# Mutants of a minibinder designed against RimM

The target is the PRC barrel domain of ribosome maturation factor RimM from Bacteroides fragilis.

Target sequence: PGELSWDFFVGFRVEDVRHGALGKVTDVDTSTVNTLFVVDRDGDELLIPAQEELIAGIDQKHKIITVDLPEGL

Starting binder sequence: MASFTLTLKDGVTATGEVVESDEGYKGELTVVAANGDLLFVADLRKDDDGEYSLVADMRKSKDRAAAMLAIDEADDAVVQRLAALVEAQ

Folding the sequences together gives this model.
Amino acid sequence: PGELSWDFFVGFRVEDVRHGALGKVTDVDTSTVNTLFVVDRDGDELLIPAQEELIAGIDQKHKIITVDLPEGL
Amino acid sequence: MASFTLTLKDGVTATGEVVESDEGYKGELTVVAANGDLLFVADLRKDDDGEYSLVADMRKSKDRAAAMLAIDEADDAVVQRLAALVEAQ
């Protein structure tokens, strides 16, 4: 099977199923074993876990990724 | 009703179908791996500029990494074909 780099999503806008738009992915942090999307939310940095089980949907043409973040994140 | 099947890379199979809904005809897609496992389902969506895209739902996927790769391939191969079927209705 192929391997997908999380860097593929740099430039995508992130939406959460419960909280709506979270911002735009500007980078992917691989400095630890826990890969994180670096998301620009109106000039602030938000870190979102980049995990396959959290990805609920993708609209590649409009560069939107939908996540299902646990309550309390 | 109108449908098609395409073989993508690595034996992945995309099946597109036009279904009738309350608001007219809509395009739906089902993508499975070579072993038959579901990768994703998607709806064909037409945006305000009249351009089509696939909105993929991966919640029931058996292999989300493979699904993300297949979404990239499907957008290149599938959207025009499925849109043409929808427009022909």

All structures and effects on binding described here are computed predictions, not measurements.

(1) Mutating L to H at position 69 of the starting binder, the first parent, is predicted to be neutral. In helix 1, the leucine rests against target G2 and L4, whereas histidine finds no lasting partner. This contact near the target's N terminus appears dispensable. The parent is retained.

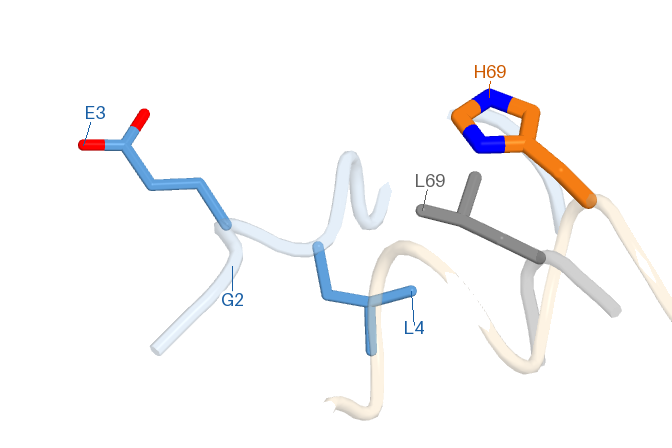
L to H at position 69 beside target G2, E3 and L4, with the old side chain gray, the new one orange and target residues blue. Only one of the repeated predictions is pictured each time, with dashes for its possible hydrogen bonds; only those that persist from model to model count as bonds in the text.

(2) With A to H at position 65, the mutant ranks level with the parent. Alanine only grazes target L4 and E52. Histidine reaches both, along with target E3, and hydrogen-bonds to target E52 and the G2 backbone. Binder Y52 meanwhile loses its backbone hydrogen bond to target K61, which may offset these gains. The mutation is not kept.

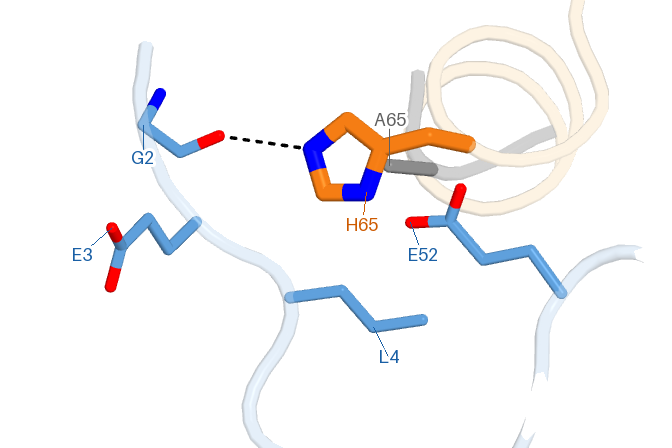
A to H at position 65, with target G2, E3, L4 and E52.

(3) The combination of A to P at position 56, R to F at 64, A to G at 67 and L to D at 69 ranks far worse, and no reliable bound arrangement emerges. In the parent, binder A56 in strand 5 pairs its backbone with that of target I58. Proline lacks an amide hydrogen and could disrupt this pairing, while glycine could destabilize helix 1.

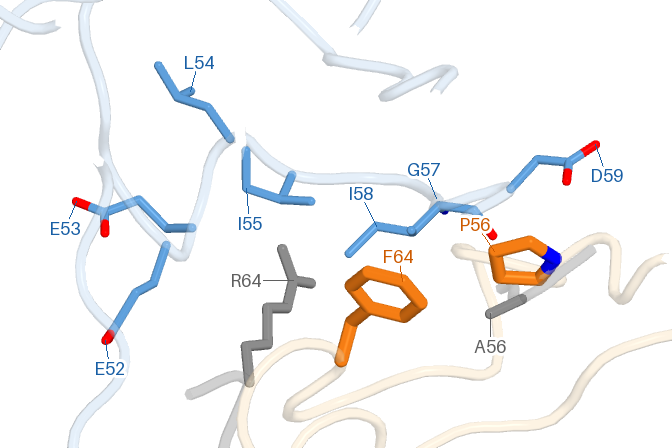
R to F at position 64 and A to P at 56, overlaid on the parent's pose, with target E52 to I55 and G57 to D59.

(4) Together, R to F at position 64 and L to D at 69 are predicted to be beneficial. Arginine hydrogen-bonds to the backbone of target E52, E53 and I55; phenylalanine instead nestles against target L4, E52 and I55, a partly nonpolar patch that plausibly suits a ring. Binder D69 gives up the leucine's contacts. Neither mutation is isolated, and both enter the new parent. Their success suggests that mutant 3 suffers from its proline, its glycine or both.

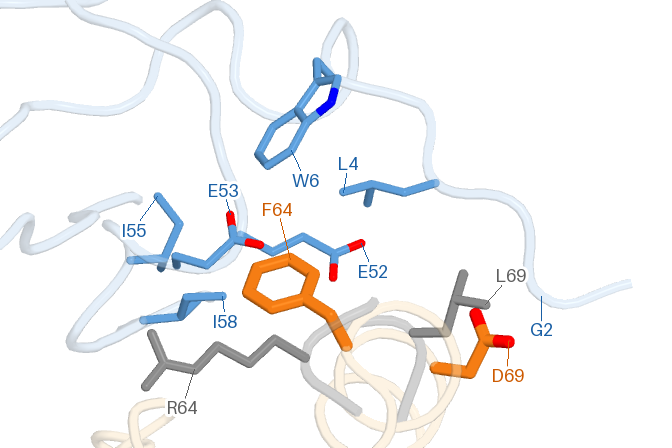
R to F at position 64 and L to D at 69, with target residues including G2, L4, W6, E52 and I55.

(5) A mutant carrying E to D at position 51, R to F at 59, I to L at 71 and D to Y at 75 ranks far worse. Binder D51 keeps the salt bridge to target K61, and Y75 meets target Q60. However, F59 only brushes target I55 and A56, and L71 largely withdraws from target I58 and Q60. Looser packing at several sites may add up.

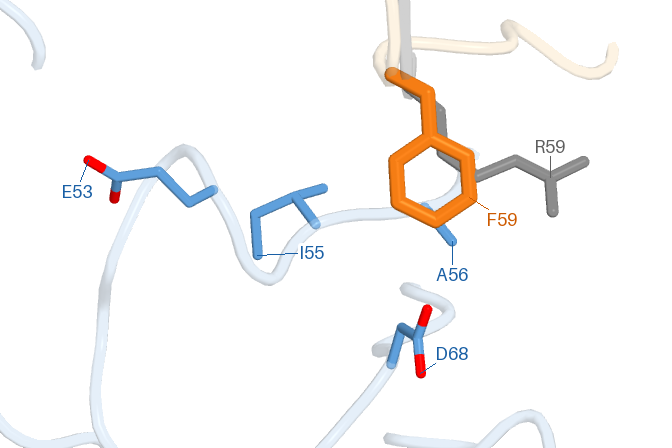
R to F at position 59, with target E53, I55, A56 and D68.

(6) Alone, R to F at position 59 is predicted to be deleterious, though less so than mutant 5. The arginine in this binder loop leans on target A56, and the ring extends that contact to target I55 and D68. Broader contact may not make up for removing a positive charge near the acidic target residues E53 and D68.

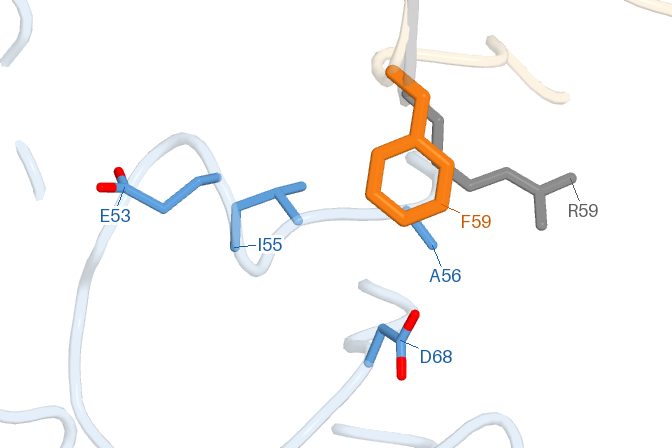
The single mutation R to F at position 59, beside target E53, I55, A56 and D68.

(7) Changing E to Q at position 51 leaves the ranking about the same. The salt bridge to target K61 gives way to a glancing contact, while binder S53 gains a hydrogen bond to target D59. The ion pair seems either minor or easily compensated. The parent stays.

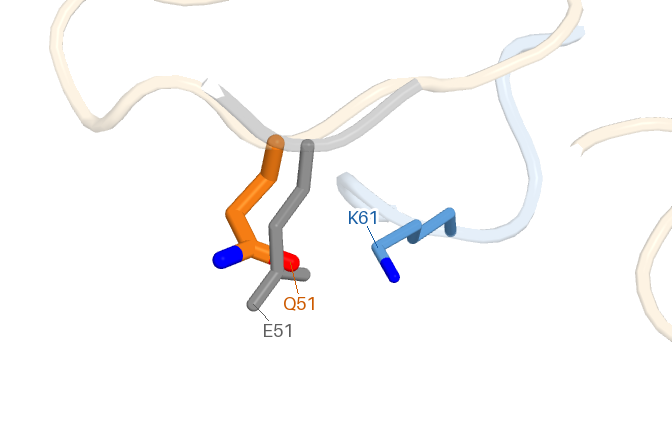
E to Q at position 51, with target K61.

(8) The set of T to E at position 7, E to T at 17, A to Y at 56 and D to Q at 72 is predicted to be neutral and is not carried forward. Positions 7 and 17 make no stable target contact before or after. Binder Y56 preserves the backbone pairing with target I58 and adds packing there, but binder I71 loses contact with that residue. Binder Q72 trades a hydrogen bond to target Q60 for contact with target F8. Gains and losses may cancel.

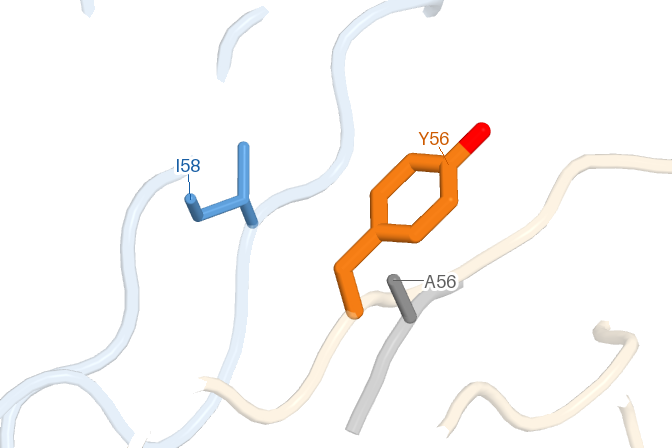
A to Y at position 56, with target I58.

(9) Combining A to Y at position 56, R to I at 59, A to V at 65 and D to T at 75 ranks worse. Binder Y56 again lies against target I58, I59 still touches target A56, and V65 reaches target G2. T75 has no stable partner, and binder I71 leaves target I58 and Q60. A cost for losing arginine would agree with mutant 6, although the effects cannot be separated.

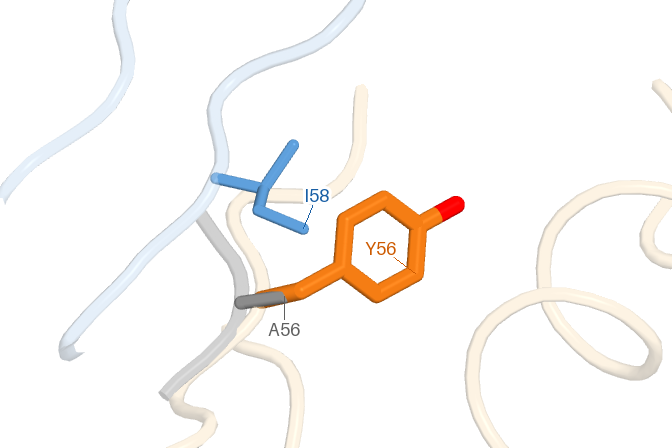
A to Y at position 56 in this mutant, beside target I58.

(10) S to Y at position 53 with R to L at 59 is predicted to be deleterious. Tyrosine spreads across target D59, K61 and H62 but lacks the serine's hydrogen bond to H62. Leucine maintains contact with target A56 without supplying a charge. Either loss could be responsible.

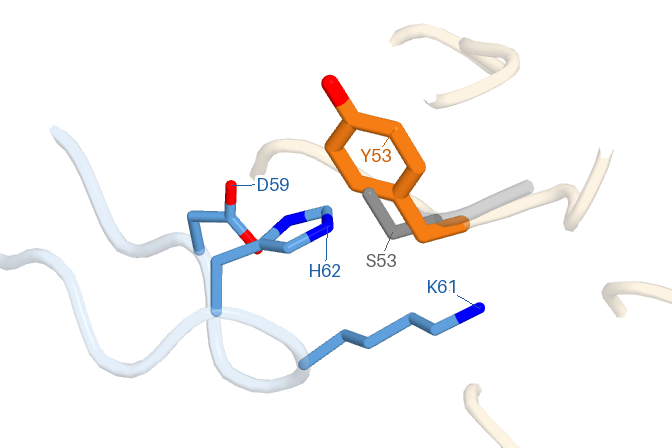
S to Y at position 53, with target D59, K61 and H62.

(11) The mutation D to K at position 72 ranks better, and this mutant becomes the parent. The helix 1 residue exchanges a hydrogen bond to target Q60 for packing against target F8. Along strand 5, binder S53, V55 and D57 gain contacts with target D59, G57 and A56, respectively. Lysine's long aliphatic stem can lie on an aromatic ring, and its charge may suit this acidic target. Glutamine also reaches F8 in neutral mutant 8, so that contact may not be the whole explanation.

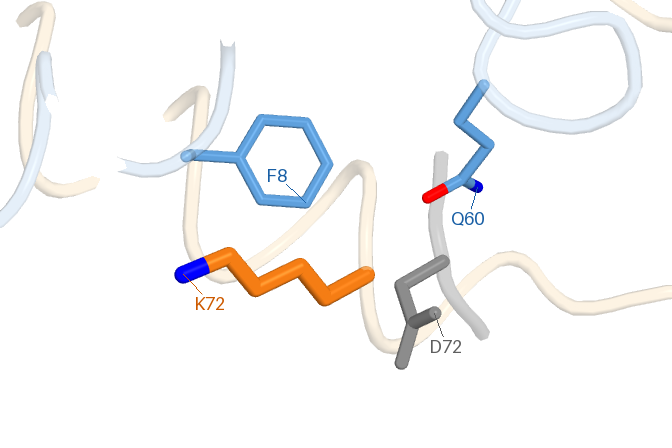
D to K at position 72, with target F8 and Q60.

(12) Mutating M to D at position 68 is predicted to be deleterious. Methionine extends from helix 1 onto target F8 and F9, whereas aspartate contacts only target L4. Binder I71 also loses its backbone hydrogen bond to target Q60. A short, charged side chain probably fits this hydrophobic surface poorly, since a carboxylate is costly to remove from water.

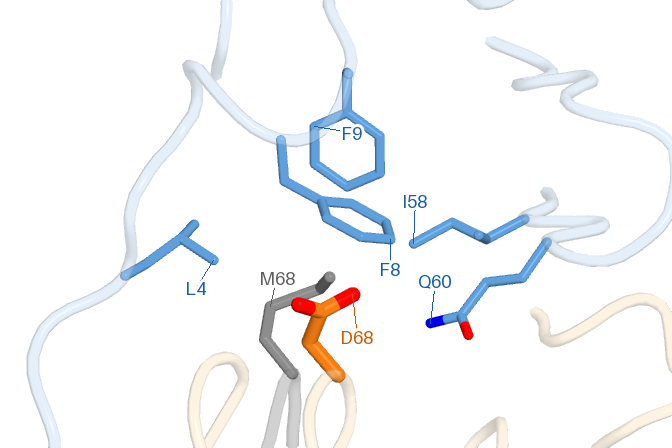
M to D at position 68, with target L4, F8, F9, I58 and Q60.

(13) With A to S at position 56, M to L at 58, R to K at 59 and F to M at 64, the mutant ranks far worse. Binder S56 retains its backbone pairing, but L58 shifts its backbone hydrogen bond from target I55 to target A56. In this parent, R59 touches target E53, I55 and A56 and forms a salt bridge with target D68; lysine keeps only the A56 contact. Binder M64 loses the ring's contacts with target W6 and I55. These conservative mutations together thin the interface, though their individual shares are unknown.

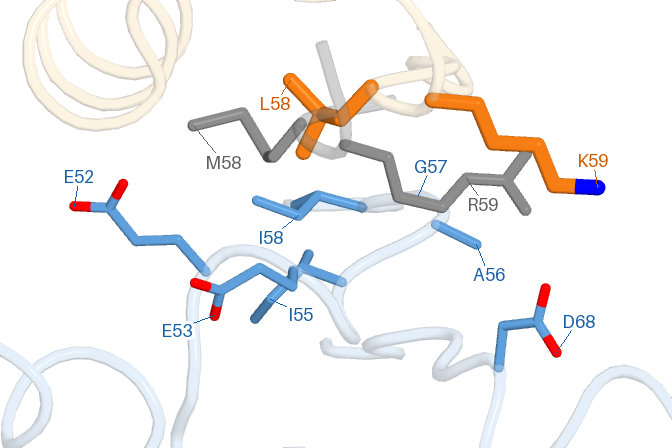
R to K at position 59 and M to L at 58, with target E52, E53, I55 to I58 and D68.

(14) M to V at position 68 plus D to H at 76 is predicted to be neutral, leaving the parent unchanged. Valine contacts target L4 and F8 in place of F8 and F9, and histidine forfeits only a marginal contact with target K61. Compared with mutant 12, this suggests that nonpolar character matters more at position 68 than exact shape.

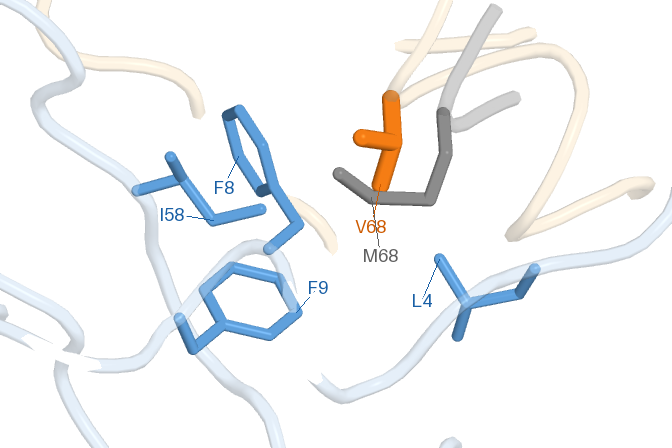
M to V at position 68, with target L4, F8, F9 and I58.

(15) The single mutation A to L at position 56 ranks worse. Leucine keeps the backbone bond to target I58 and adds packing, yet binder S53, V55 and D57 lose contacts with target D59, G57 and A56. It may disturb how the strand sits. Bulk alone is an uncertain explanation, because tyrosine is tolerated among the other mutations of mutant 8.

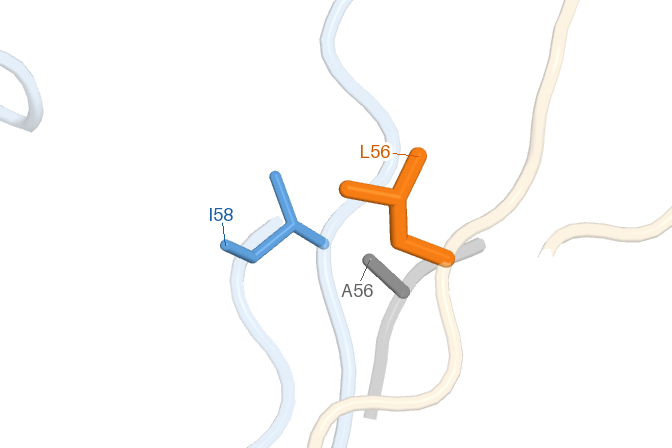
A to L at position 56, with target I58.

(16) Pairing D to N at position 57 with A to V at 74 is predicted to be deleterious. The aspartate's packing against target A56 becomes faint with asparagine, and position 74 loses its slight contact with target Q60. The backbone bond of binder M58 moves from target I55 to target A56, suggesting a shift at the end of strand 5.

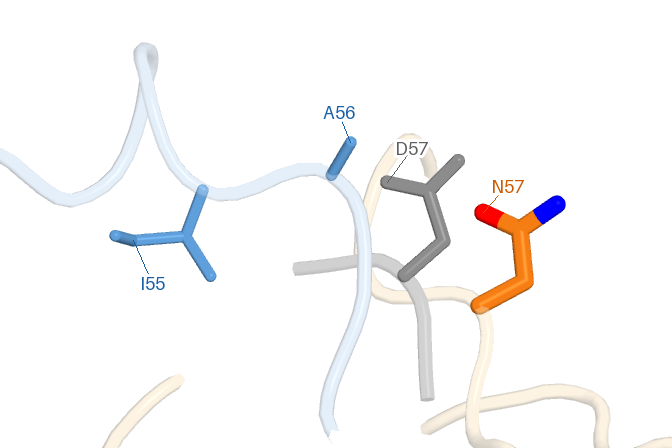
D to N at position 57, with target I55 and A56.

(17) The mutant with D to S at position 47, D to N at 49, V to I at 55 and A to I at 74 ranks better and becomes the parent. Binder S47 releases target H62, which now hydrogen-bonds to binder E51, and N49 stays out of contact. Binder I55 covers target G57 and D59 as valine does, while I74 gains a backbone hydrogen bond to target Q60. Binder M68 and I71 add contacts with target L4 and I58, respectively. Closer packing and the removal of two negative charges may both help, but no single mutation can be credited.

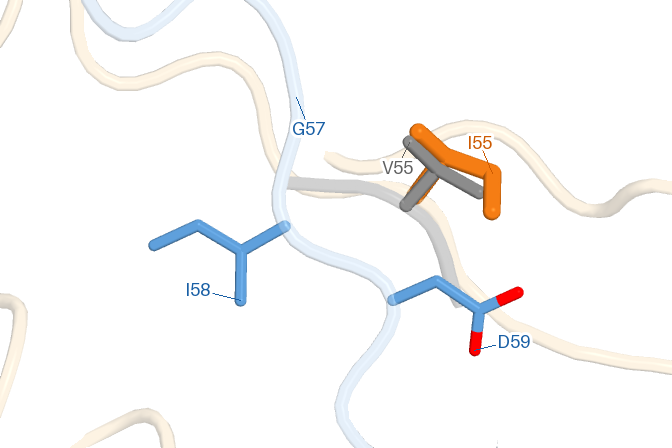
V to I at position 55, with target G57, I58 and D59.

(18) Changing D to L at position 57 is predicted to be deleterious. Leucine scarcely reaches target A56, against which aspartate sits, and binder M58 again switches its backbone bond from target I55 to target A56. Binder R59 also loses contact with target I55. As asparagine accompanies a similar shift, aspartate may help shape the adjoining binder loop.

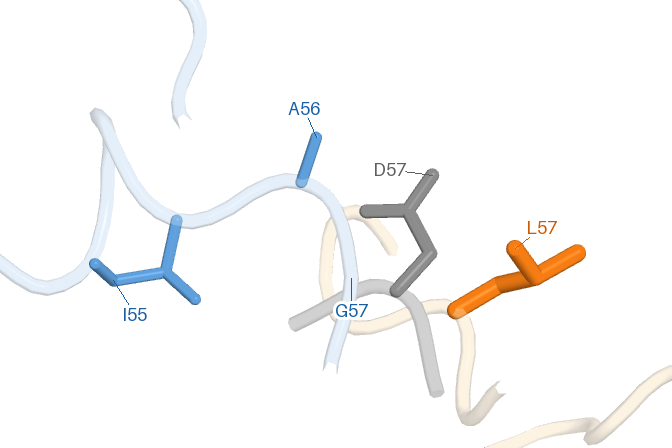
D to L at position 57, with target I55, A56 and G57.

(19) Y to I at position 52, L to E at 54, D to T at 69 and I to R at 74 jointly rank far worse. Positions 52 and 74 lose their backbone hydrogen bonds to target K61 and Q60, respectively, while positions 54 and 69 have little target contact in either form. Replacing two large, mostly nonpolar residues of strand 5 might also unsettle the binder's fold, which these contacts cannot establish.

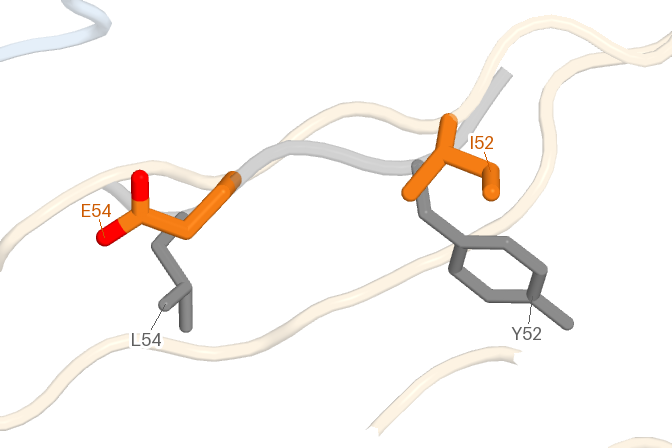
L to E at position 54 and Y to I at 52, with no target residue near enough to be drawn.

The best design overall is mutant 17, which also carries the mutations of mutants 4 and 11. It ranks far better than the starting binder, and its interface is predicted with confidence.

Final binder sequence: MASFTLTLKDGVTATGEVVESDEGYKGELTVVAANGDLLFVADLRKSDNGEYSLIADMRKSKDFAAAMDAIKEIDDAVVQRLAALVEAQ

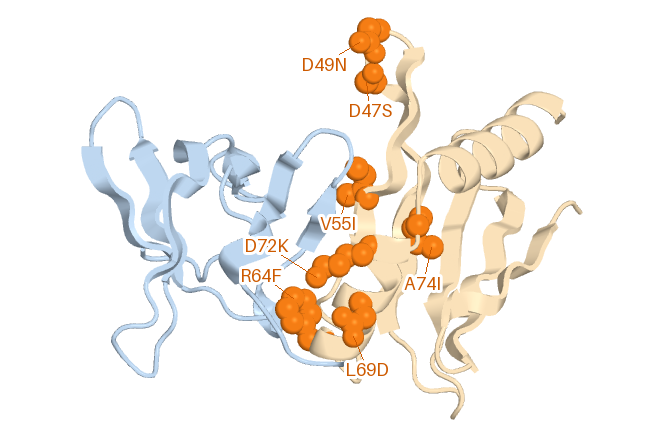
The final complex, with the target pale blue, the binder pale orange and side chains that differ from the start as orange spheres.

The predictions favor a binder whose strand 5 and following loop pair with the target backbone, binder A56 with target I58 and binder M58 with target I55. Alanine at 56 and aspartate at 57 suit this arrangement, with arginine at 59 reaching acidic target E53 and D68. Binder residues 51 to 53, 71 and 74 add hydrogen bonds along target D59 to H62, although the charge at 51 appears optional.

On helix 1, they favor covering target L4, W6, F8, F9, I55 and I58 with phenylalanine at 64, a nonpolar residue at 68, isoleucine at 71 and lysine at 72. Positions 65 and 69 appear tolerant. They disfavor leucine and probably proline at 56, leucine at 57, hydrophobic replacements at 59 and aspartate at 68. A larger side chain that gains contacts while displacing its neighbors' is not, in itself, predicted to improve binding.